Interviewer: The target is a DUF4143 domain-containing protein from Bacillota, or possibly one domain of it: MIQALSEDPVIESLNIRERTVLKRWILSEIQGRMLEDIVLLETMMRWPGPGKEVFVLQFALGEFDMVIFDPEKLECEVFEIKHSQVRTREQARHLLDPENRRKTEFRYGPITRKTVLYRGETCEEDGIRYQNVEEYLMQAG

The starting design is a 92-residue minibinder: SKSLLRYYRRFMEFAERGDPEEFLEHMKRFLKYYARRPDRVLSRLPSGDERRREQLSEIARSMASDVELAARLMGVDEAEVDRAARRFREAQ

The predicted pose of the binder on its target:
């Protein structure tokens, strides 16, 4: 999508102000994707030997940004990763979706923790752990 | 780790300010860092863990693609960014 937007003839017809706003929106999206990649890479480095599996789980609509599956215990943890300092209801939408839960637990066992990694303060609300992503990245493996 | 967090914070700082030359310098350092990062992680994996190696390679390619697109949107020299990104992807 971002590649298609950068090559779209509509982008070529925009004035300077409109192009600046669009570029900032796309850069913000890239920042979010880079945060996801950094978290995945850091998490994968925590288990360098055979052990827990770390991956993105996609559904028909939406995804869990990261799943940590423990094949010995047959259980998993699921994560959303947001480039935001502010908690919003939307951030946990996929984690709270009963269909996503059923599909995930069918393949990977019980979900033991639901986490939103974001840039705000660590707290817990409605069964969701909201954890500061910088604190997460500072943890030793 | 502190290394990844430090690079992430600098990327955010320069991207938010919108200064193309500072962004280009940060991106060059970022690409150089990531070209070495997969090699260090891969050397720690047990021999024969091909699934994990494929996942890390996909992440590295995704990061290189995002850096390349960001540089293009910021108006920096695509040829220099392309060369750095290609070296990173080929090292996989």
């Amino acid at each position: 999508m971002i590649q298609a937007l950068s090559e779209d003839p509509v982008i070529e017809s925009l004035n300077i102000r409109e192009r600046t706003v669009l570029k900032r929106w796309i850069l913000s999206e890239i920042q979010g994707r880079m945060l996801e990649d950094i978290v995945l890479l850091e998490t994968m480095m925590r288990w360098p030997g055979p052990g827990k599996e770390v991956f993105v789980l996609q559904f028909a609509l939406g995804e869990f940004d990261m799943v940590i599956f423990d094949p010995e215990k047959l259980e998993c943890e699921v994560f959303e990763i947001k480039h935001s300092q502010v908690r919003t209801r939307e951030q946990a939408r996929h984690l709270l979706d009963p269909e996503n839960r059923r599909k995930t637990e069918f393949r990977y066992g019980p979900i033991t923790r639901k986490t939103v990694l974001y840039r705000g303060e660590t707290c817990e609300e409605d069964g969701i752990r909201y954890q500061n992503v910088e604190e997460y990245l500072m943890q030793a493996g | 780790s502190k290394s990844l967090l430090r690079y992430y914070r600098r990327f955010m700082e320069f991207a938010e300010r919108g200064d193309p030359e500072e962004f280009l310098e940060h991106m060059k350092r970022f690409l150089k860092y990531y070209a070495r990062r997969p090699d260090r992680v891969l050397s720690r994996l047990p021999s024969g863990d091909e699934r994990r190696r494929e996942q890390l390679s996909e992440i590295a390619r995704s990061m290189a693609s995002d850096v390349e697109l960001a540089a293009r949107l910021m108006g920096v020299d695509e040829a220099e960014v392309d060369r750095a990104a290609r070296r990173f992807r080929e090292a996989q």

Where do they meet?

Designer: Mostly along the target's helices, where I30, M34, I38, L41 and M44 offer nonpolar surface among the charged R33, D37 and E42. The site extends to a loop at P48 to K52 and the strand after it. Three binder helices cover this face. All the structures and outcomes here are computed, with no experiment to confirm them.

Interviewer: How does Y8L+Y34R alter the interaction?

Designer: It is predicted to diminish it, so the start remains the incumbent, our best design so far. Binder Y8 lies against target L35 and I38 and hydrogen-bonds to H83, while binder Y34 rests on target L41. Leucine cannot make that bond, and arginine brings charge to a nonpolar contact. Either could hurt, but the candidate has no reliable pose to inspect.

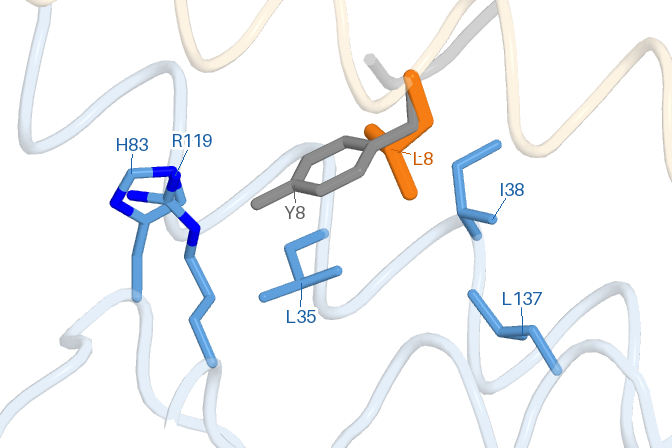
Y8L near target L35, I38 and H83, with the old side chain gray, the new one orange and target residues blue. The close-ups each come from a single predicted structure, whose polar contacts are dashed; a bond that most other predictions lack is treated as absent in the text.

Interviewer: Would Q55E+D66E be worth keeping?

Designer: No, predicted binding declines. In the binder's third helix, Q55 touches target M44 and bonds to the V54 backbone. Binder D66 pairs with target R33 but also sits near the like-charged D37. Glutamate would preserve that possible repulsion, though the new placement is too uncertain to say.

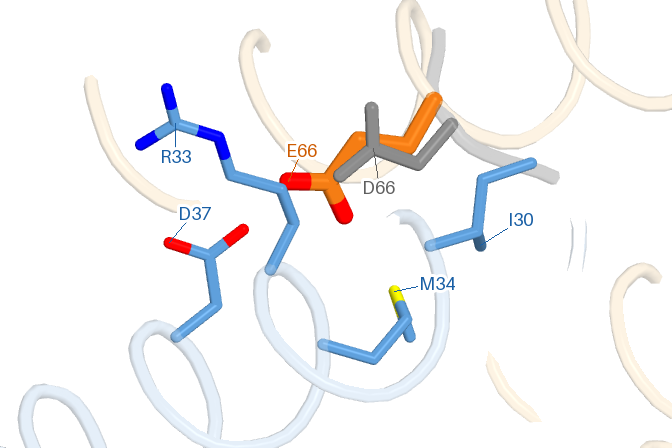
D66E with target I30, R33, M34 and D37.

Interviewer: Could E16A+L56R boost affinity?

Designer: No, it is expected to reduce it. Binder E16 only grazes target Q31, whereas binder L56 leans on target M44. No trustworthy pose emerges, but charge replacing a hydrophobic contact is a plausible cost.

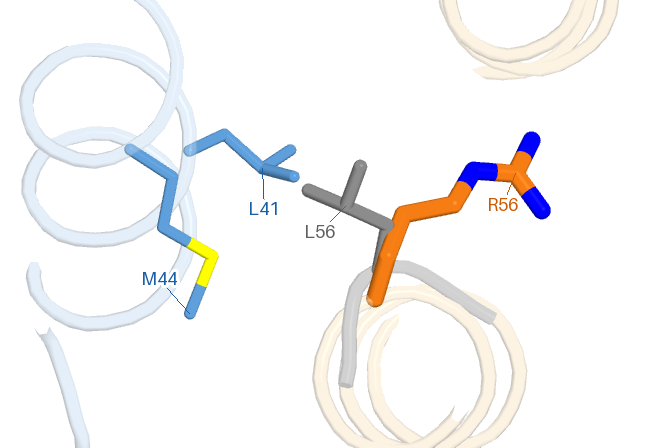
L56R beside target L41 and M44.

Interviewer: Tighter or looser after F30Y+Q55V?

Designer: Looser, by prediction. Binder F30, in the second helix, meets target M34, where an added hydroxyl may lack a partner. Valine cannot make Q55's side-chain hydrogen bond and is less comfortable in a helix. With the docking unresolved, both explanations are guesses.

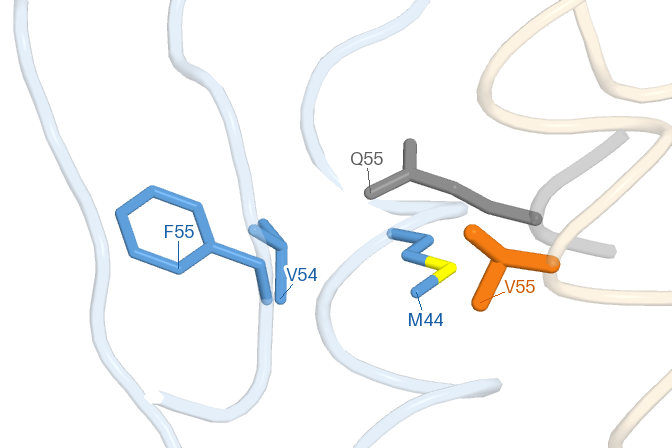
Q55V beside target M44, V54 and F55.

Interviewer: What does R44K+M63V do to the interaction?

Designer: It leaves the modelled strength about the same, and the incumbent stays. Binder R44 brushes target M45 and P48, and lysine finds no stable contact. At binder 63, valine keeps target D37 but loses I38. Binder L56 and I59 pick up target L41, perhaps offsetting that and hydrogen bonds lost elsewhere.

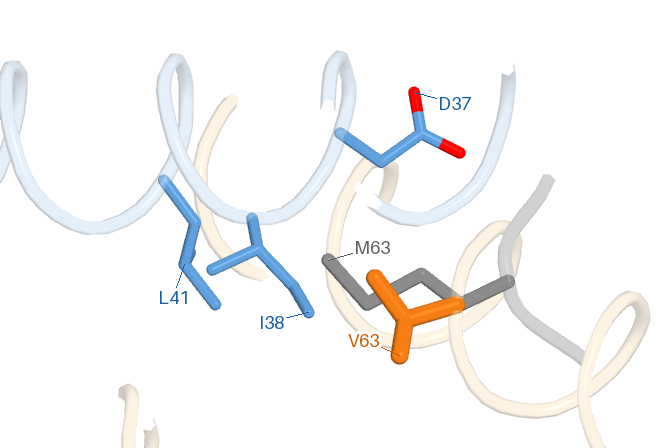
M63V with target D37, I38 and L41.

Interviewer: Would you adopt S62K+D66Y+A70F?

Designer: No, computed binding falls sharply, with no dependable pose. Binder S62 hydrogen-bonds to target D37, D66 pairs with target R33, and A70 just reaches target L27 and I30. Three larger side chains on one helix face may be too much to fit.

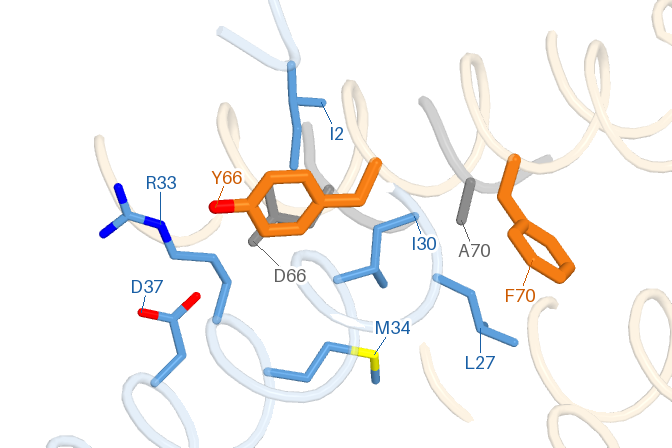
D66Y+A70F near target L27, I30, R33, M34 and D37.

Interviewer: Might L4R+D66R strengthen binding?

Designer: No, the prediction is weaker binding. Binder L4, in the first helix, covers target I38 and E42, and arginine would make that contact much more polar. At binder 66, a positive charge could suit target D37 yet repel R33. The model cannot place this candidate convincingly, so the cause is open.

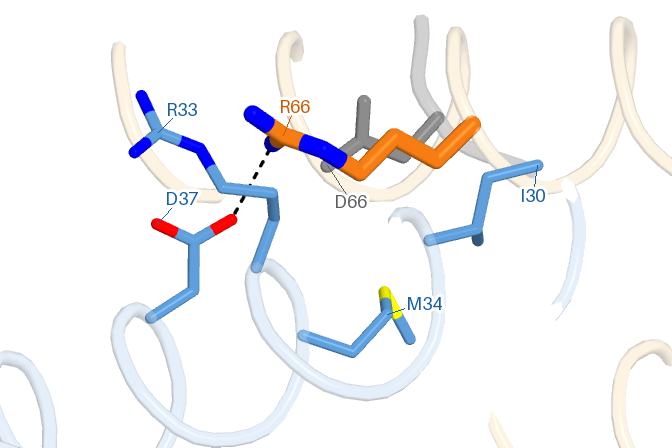
D66R with target I30, R33, M34 and D37.

Interviewer: Tighter or looser with Y34F+D66N?

Designer: Much tighter in the prediction, making this the new incumbent. Binder F34 keeps the contact with target L41 without the hydroxyl. Binder N66 gives up the R33 salt bridge, escapes the like charge of D37, and lies against target I30 and M34. Binder V67 also reaches target M34. I infer that this surface prefers less polar partners, though the two substitutions cannot be separated.

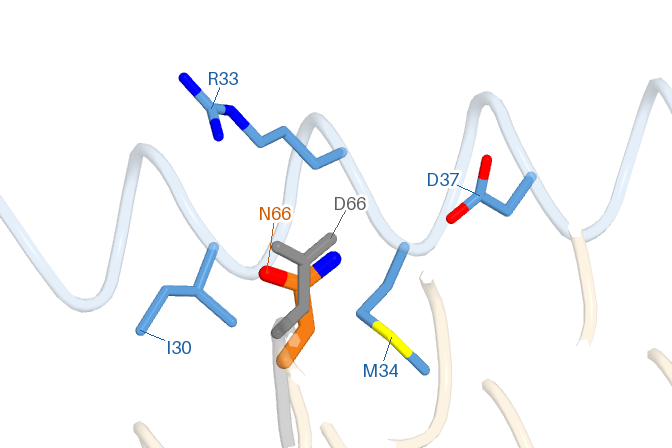
D66N with target I30, R33, M34 and D37.

Interviewer: How does P38M+Q55R+L73V change things?

Designer: It enhances the predicted interaction, and all three carry forward. Binder P38 has no lasting contact, but methionine reaches target L41. Binder R55 trades target M44 and the V54 bond for F55. The smaller binder V73 keeps target K23 and L27 while releasing I2 and I26. Binder F30 and F34 also gain target I38, so fuller hydrophobic coverage may explain the shared gain.

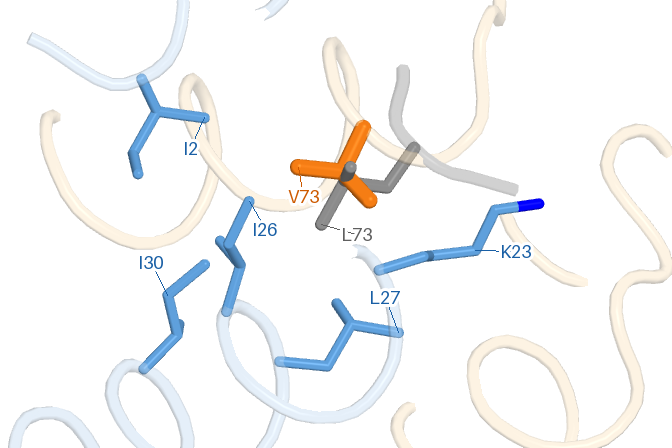
L73V among target I2, K23, I26, L27 and I30.

Interviewer: Is Y8E+F34I+R72M worth keeping?

Designer: No, modelled binding declines. Binder E8 gains a salt bridge to target R119 but loses the H83 hydrogen bond. Binder I34 no longer holds target I38 and L41 as the ring does. Binder 72 goes from skimming target Q3 to no regular contact. The new charge pair apparently cannot pay for the losses.

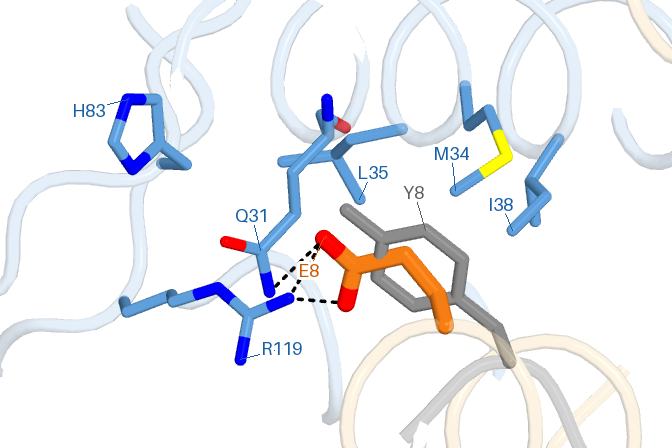
Y8E with target Q31, I38, H83 and R119.

Interviewer: Could K2Y+E16Q raise affinity?

Designer: No, it is expected to stay level, so neither is kept. Binder 2 rests on target M138 as either lysine or tyrosine, and binder 16 still hardly reaches target Q31. The chemistry changes, but the contacts scarcely do.

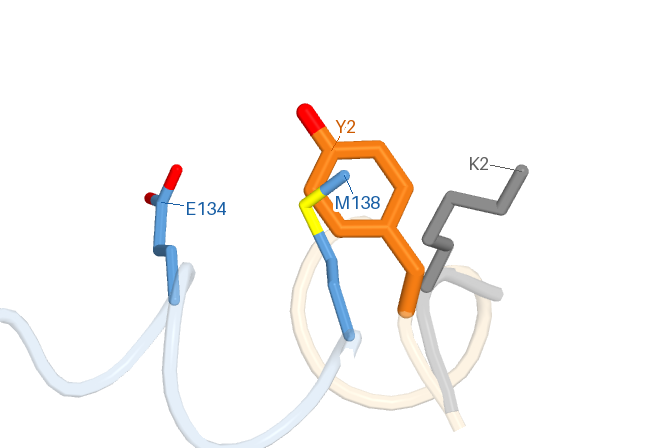
K2Y beside target E134 and M138.

Interviewer: Tighter or looser after E16F+L45M?

Designer: Tighter, as computed, and this becomes the incumbent. Where glutamate only grazes target Q31, binder F16 spreads across target R24, L27, S28 and Q31, with a backbone hydrogen bond to R24. The substitution in the binder's loop actually loosens its contact with target P48. That suggests the ring drives the gain, though it is not isolated. Elsewhere, binder R55 gains a salt bridge to target E53, and binder Y8 loses its H83 bond.

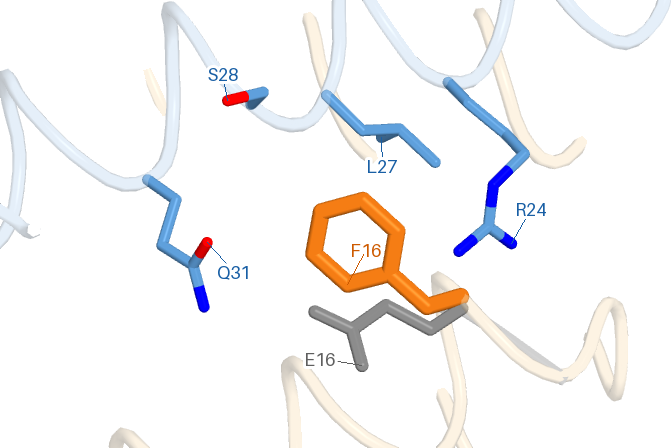
E16F with target R24, L27, S28 and Q31.

Interviewer: What effect does M45T+R55W have?

Designer: The predicted interaction is essentially unaltered, and the incumbent stands. Binder 45 remains marginal near target P48. Tryptophan at binder 55 gives up the target E53 salt bridge but covers target M44, F55 and V56. Added packing seems to balance the lost charge pair.

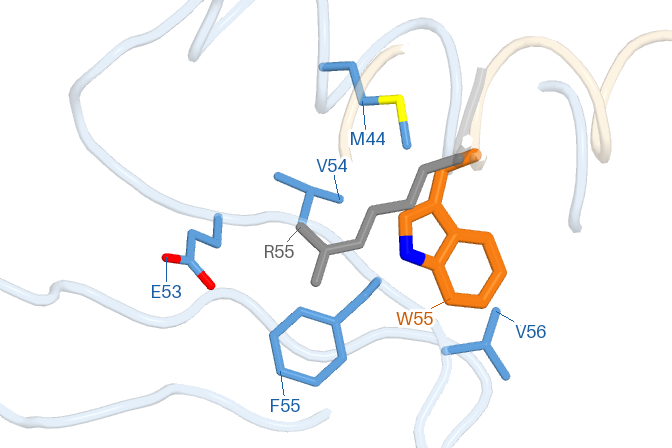
R55W with target M44, E53, F55 and V56.

Interviewer: Would Y8R+F30Y+P46A be worth adopting?

Designer: No, predicted binding drops steeply, and the binder docks differently. Binder Y8 nestles among target Q31, M34, L35, I38 and H83, but arginine leaves them to pair with E42. Binder Y30 keeps target I38 and also bonds to E42, while binder A46 loses proline's hold on target G49 and P50. The new polar contacts seem a poor exchange for that fit.

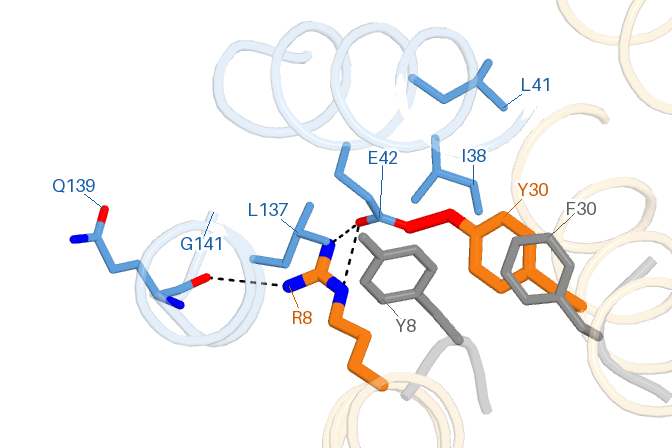
Y8R+F30Y near target I38, L41 and E42, with the old binder laid onto the new pose.

Interviewer: Could R44S+S62T boost binding?

Designer: No, it is expected to weaken it. In the incumbent, binder R44 lies along target M45 and P48 and bonds to the M45 backbone. Serine retains only P48. Binder T62 touches target D37 but lacks serine's hydrogen bond, despite having a hydroxyl. Either lost bond could matter.

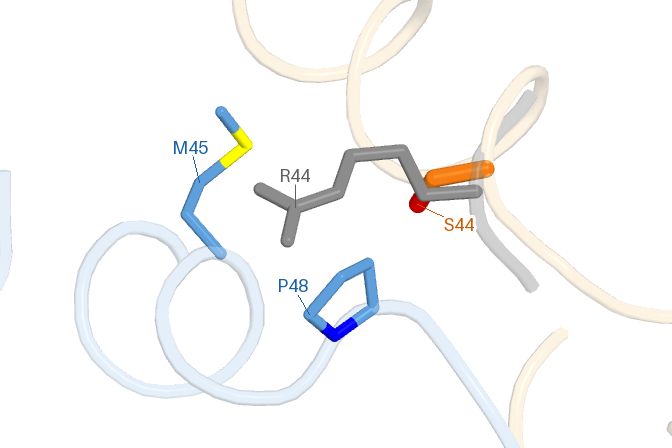
R44S beside target M45 and P48.

Interviewer: Tighter or looser with L4N+R55L?

Designer: Neither, really, in the model, so nothing carries forward. Binder N4 replaces packing on target I38 and E42 with a hydrogen bond to E42. Binder L55 exchanges target E53 and F55 for M44. Both positions appear able to use alternative partners.

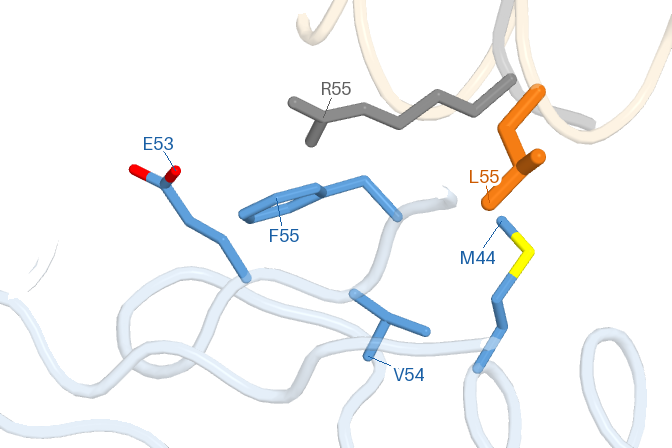
R55L with target M44, E53, V54 and F55.

Interviewer: How does R40Y+N66M+A70L affect the interaction?

Designer: Computed binding hardly moves, and the incumbent holds. Binder Y40 adds target P48 to the existing M45 contact, and binder L70 adds target M34 to I30. Binder M66 touches the same target I30, R33 and M34 as asparagine, suggesting the amide is dispensable. Contacts lost by binder F16, F34 and V41 may cancel the additions.

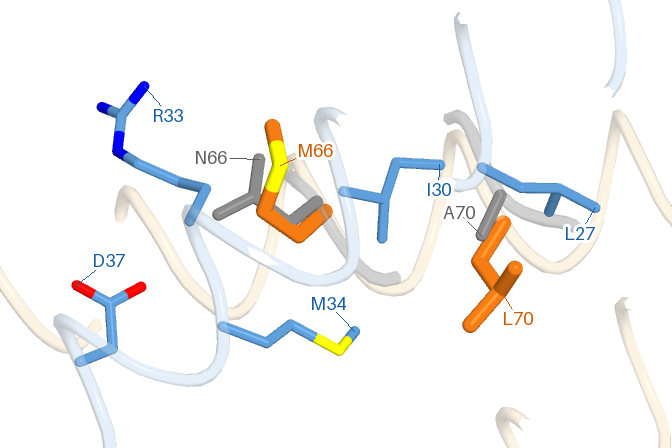
N66M+A70L near target I30, R33 and M34.

Interviewer: Would you keep Y8R+R40F?

Designer: No, predicted binding declines greatly. Binder F40 preserves the contact with target M45, but binder R8 again abandons tyrosine's pocket for target E42. The pose shifts, and binder L4 and L5 lose target I38, E134 and L137. Both candidates carrying Y8R fare badly, which implicates it, although it never appears alone.

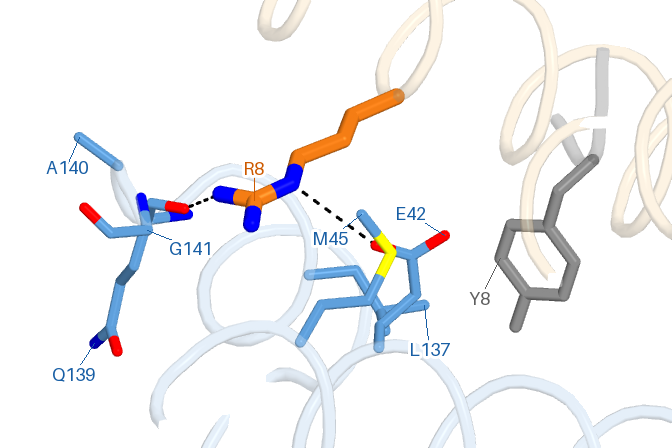
Y8R near target E42, M45 and L137, with the old binder laid onto the new pose.

Interviewer: Could F34R+R52L improve affinity?

Designer: No, a large reduction is predicted. Binder R34 keeps target L41 and gains M45 and an E42 salt bridge, but loses I38. Binder R52 hydrogen-bonds to the target backbone at P50, G51 and K52. Leucine's side chain cannot, and settles on target M44. The binder shifts, plausibly because two anchors are disturbed together.

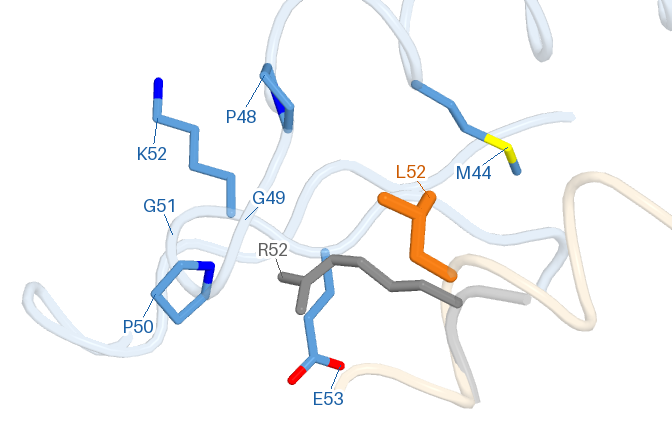
R52L with target M44 and the loop from P48 to K52.

Interviewer: Which design comes out best overall?

Designer: The incumbent carrying E16F+Y34F+P38M+L45M+Q55R+D66N+L73V. It is predicted to bind far better than the start, with a confidently modelled interface.

Its sequence is: SKSLLRYYRRFMEFAFRGDPEEFLEHMKRFLKYFARRMDRVLSRMPSGDERRRERLSEIARSMASNVELAARVMGVDEAEVDRAARRFREAQ

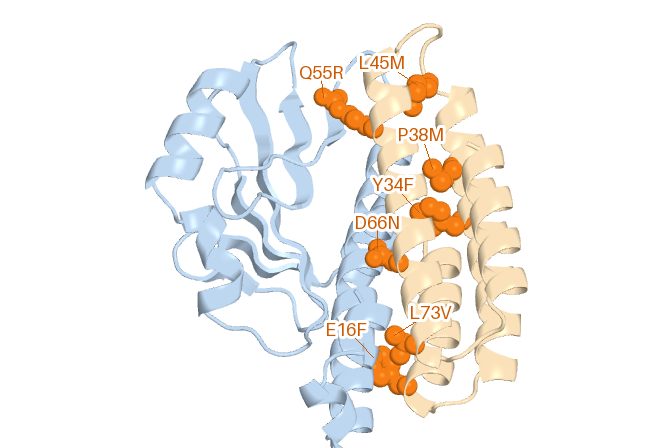
The whole final complex, with the target pale blue, the binder pale orange and side chains that differ from the start as orange spheres.

Interviewer: So what does this target want from a binder?

Designer: The predictions favor hydrophobic coverage of its helices, though the substitutions come in groups, so individual roles are inferred. On the binder, that means tyrosine at 8 against target M34, L35 and I38, phenylalanine at 16 over target L27 and Q31, and phenylalanines at 30 and 34 with methionine at 38 across target I38 and L41. Binder 66 does best uncharged and moderate in size, as asparagine or methionine.

The favored polar contacts are binder R44 and R52 bonding to the target backbone, and binder S62 bonding to target D37. Binder 55 is more forgiving, accepting arginine, tryptophan or leucine. The predictions argue against charge at binder 8, 34 or 66, against crowding 62, 66 and 70 with large side chains all at once, and against giving up a well-seated aromatic ring for a salt bridge.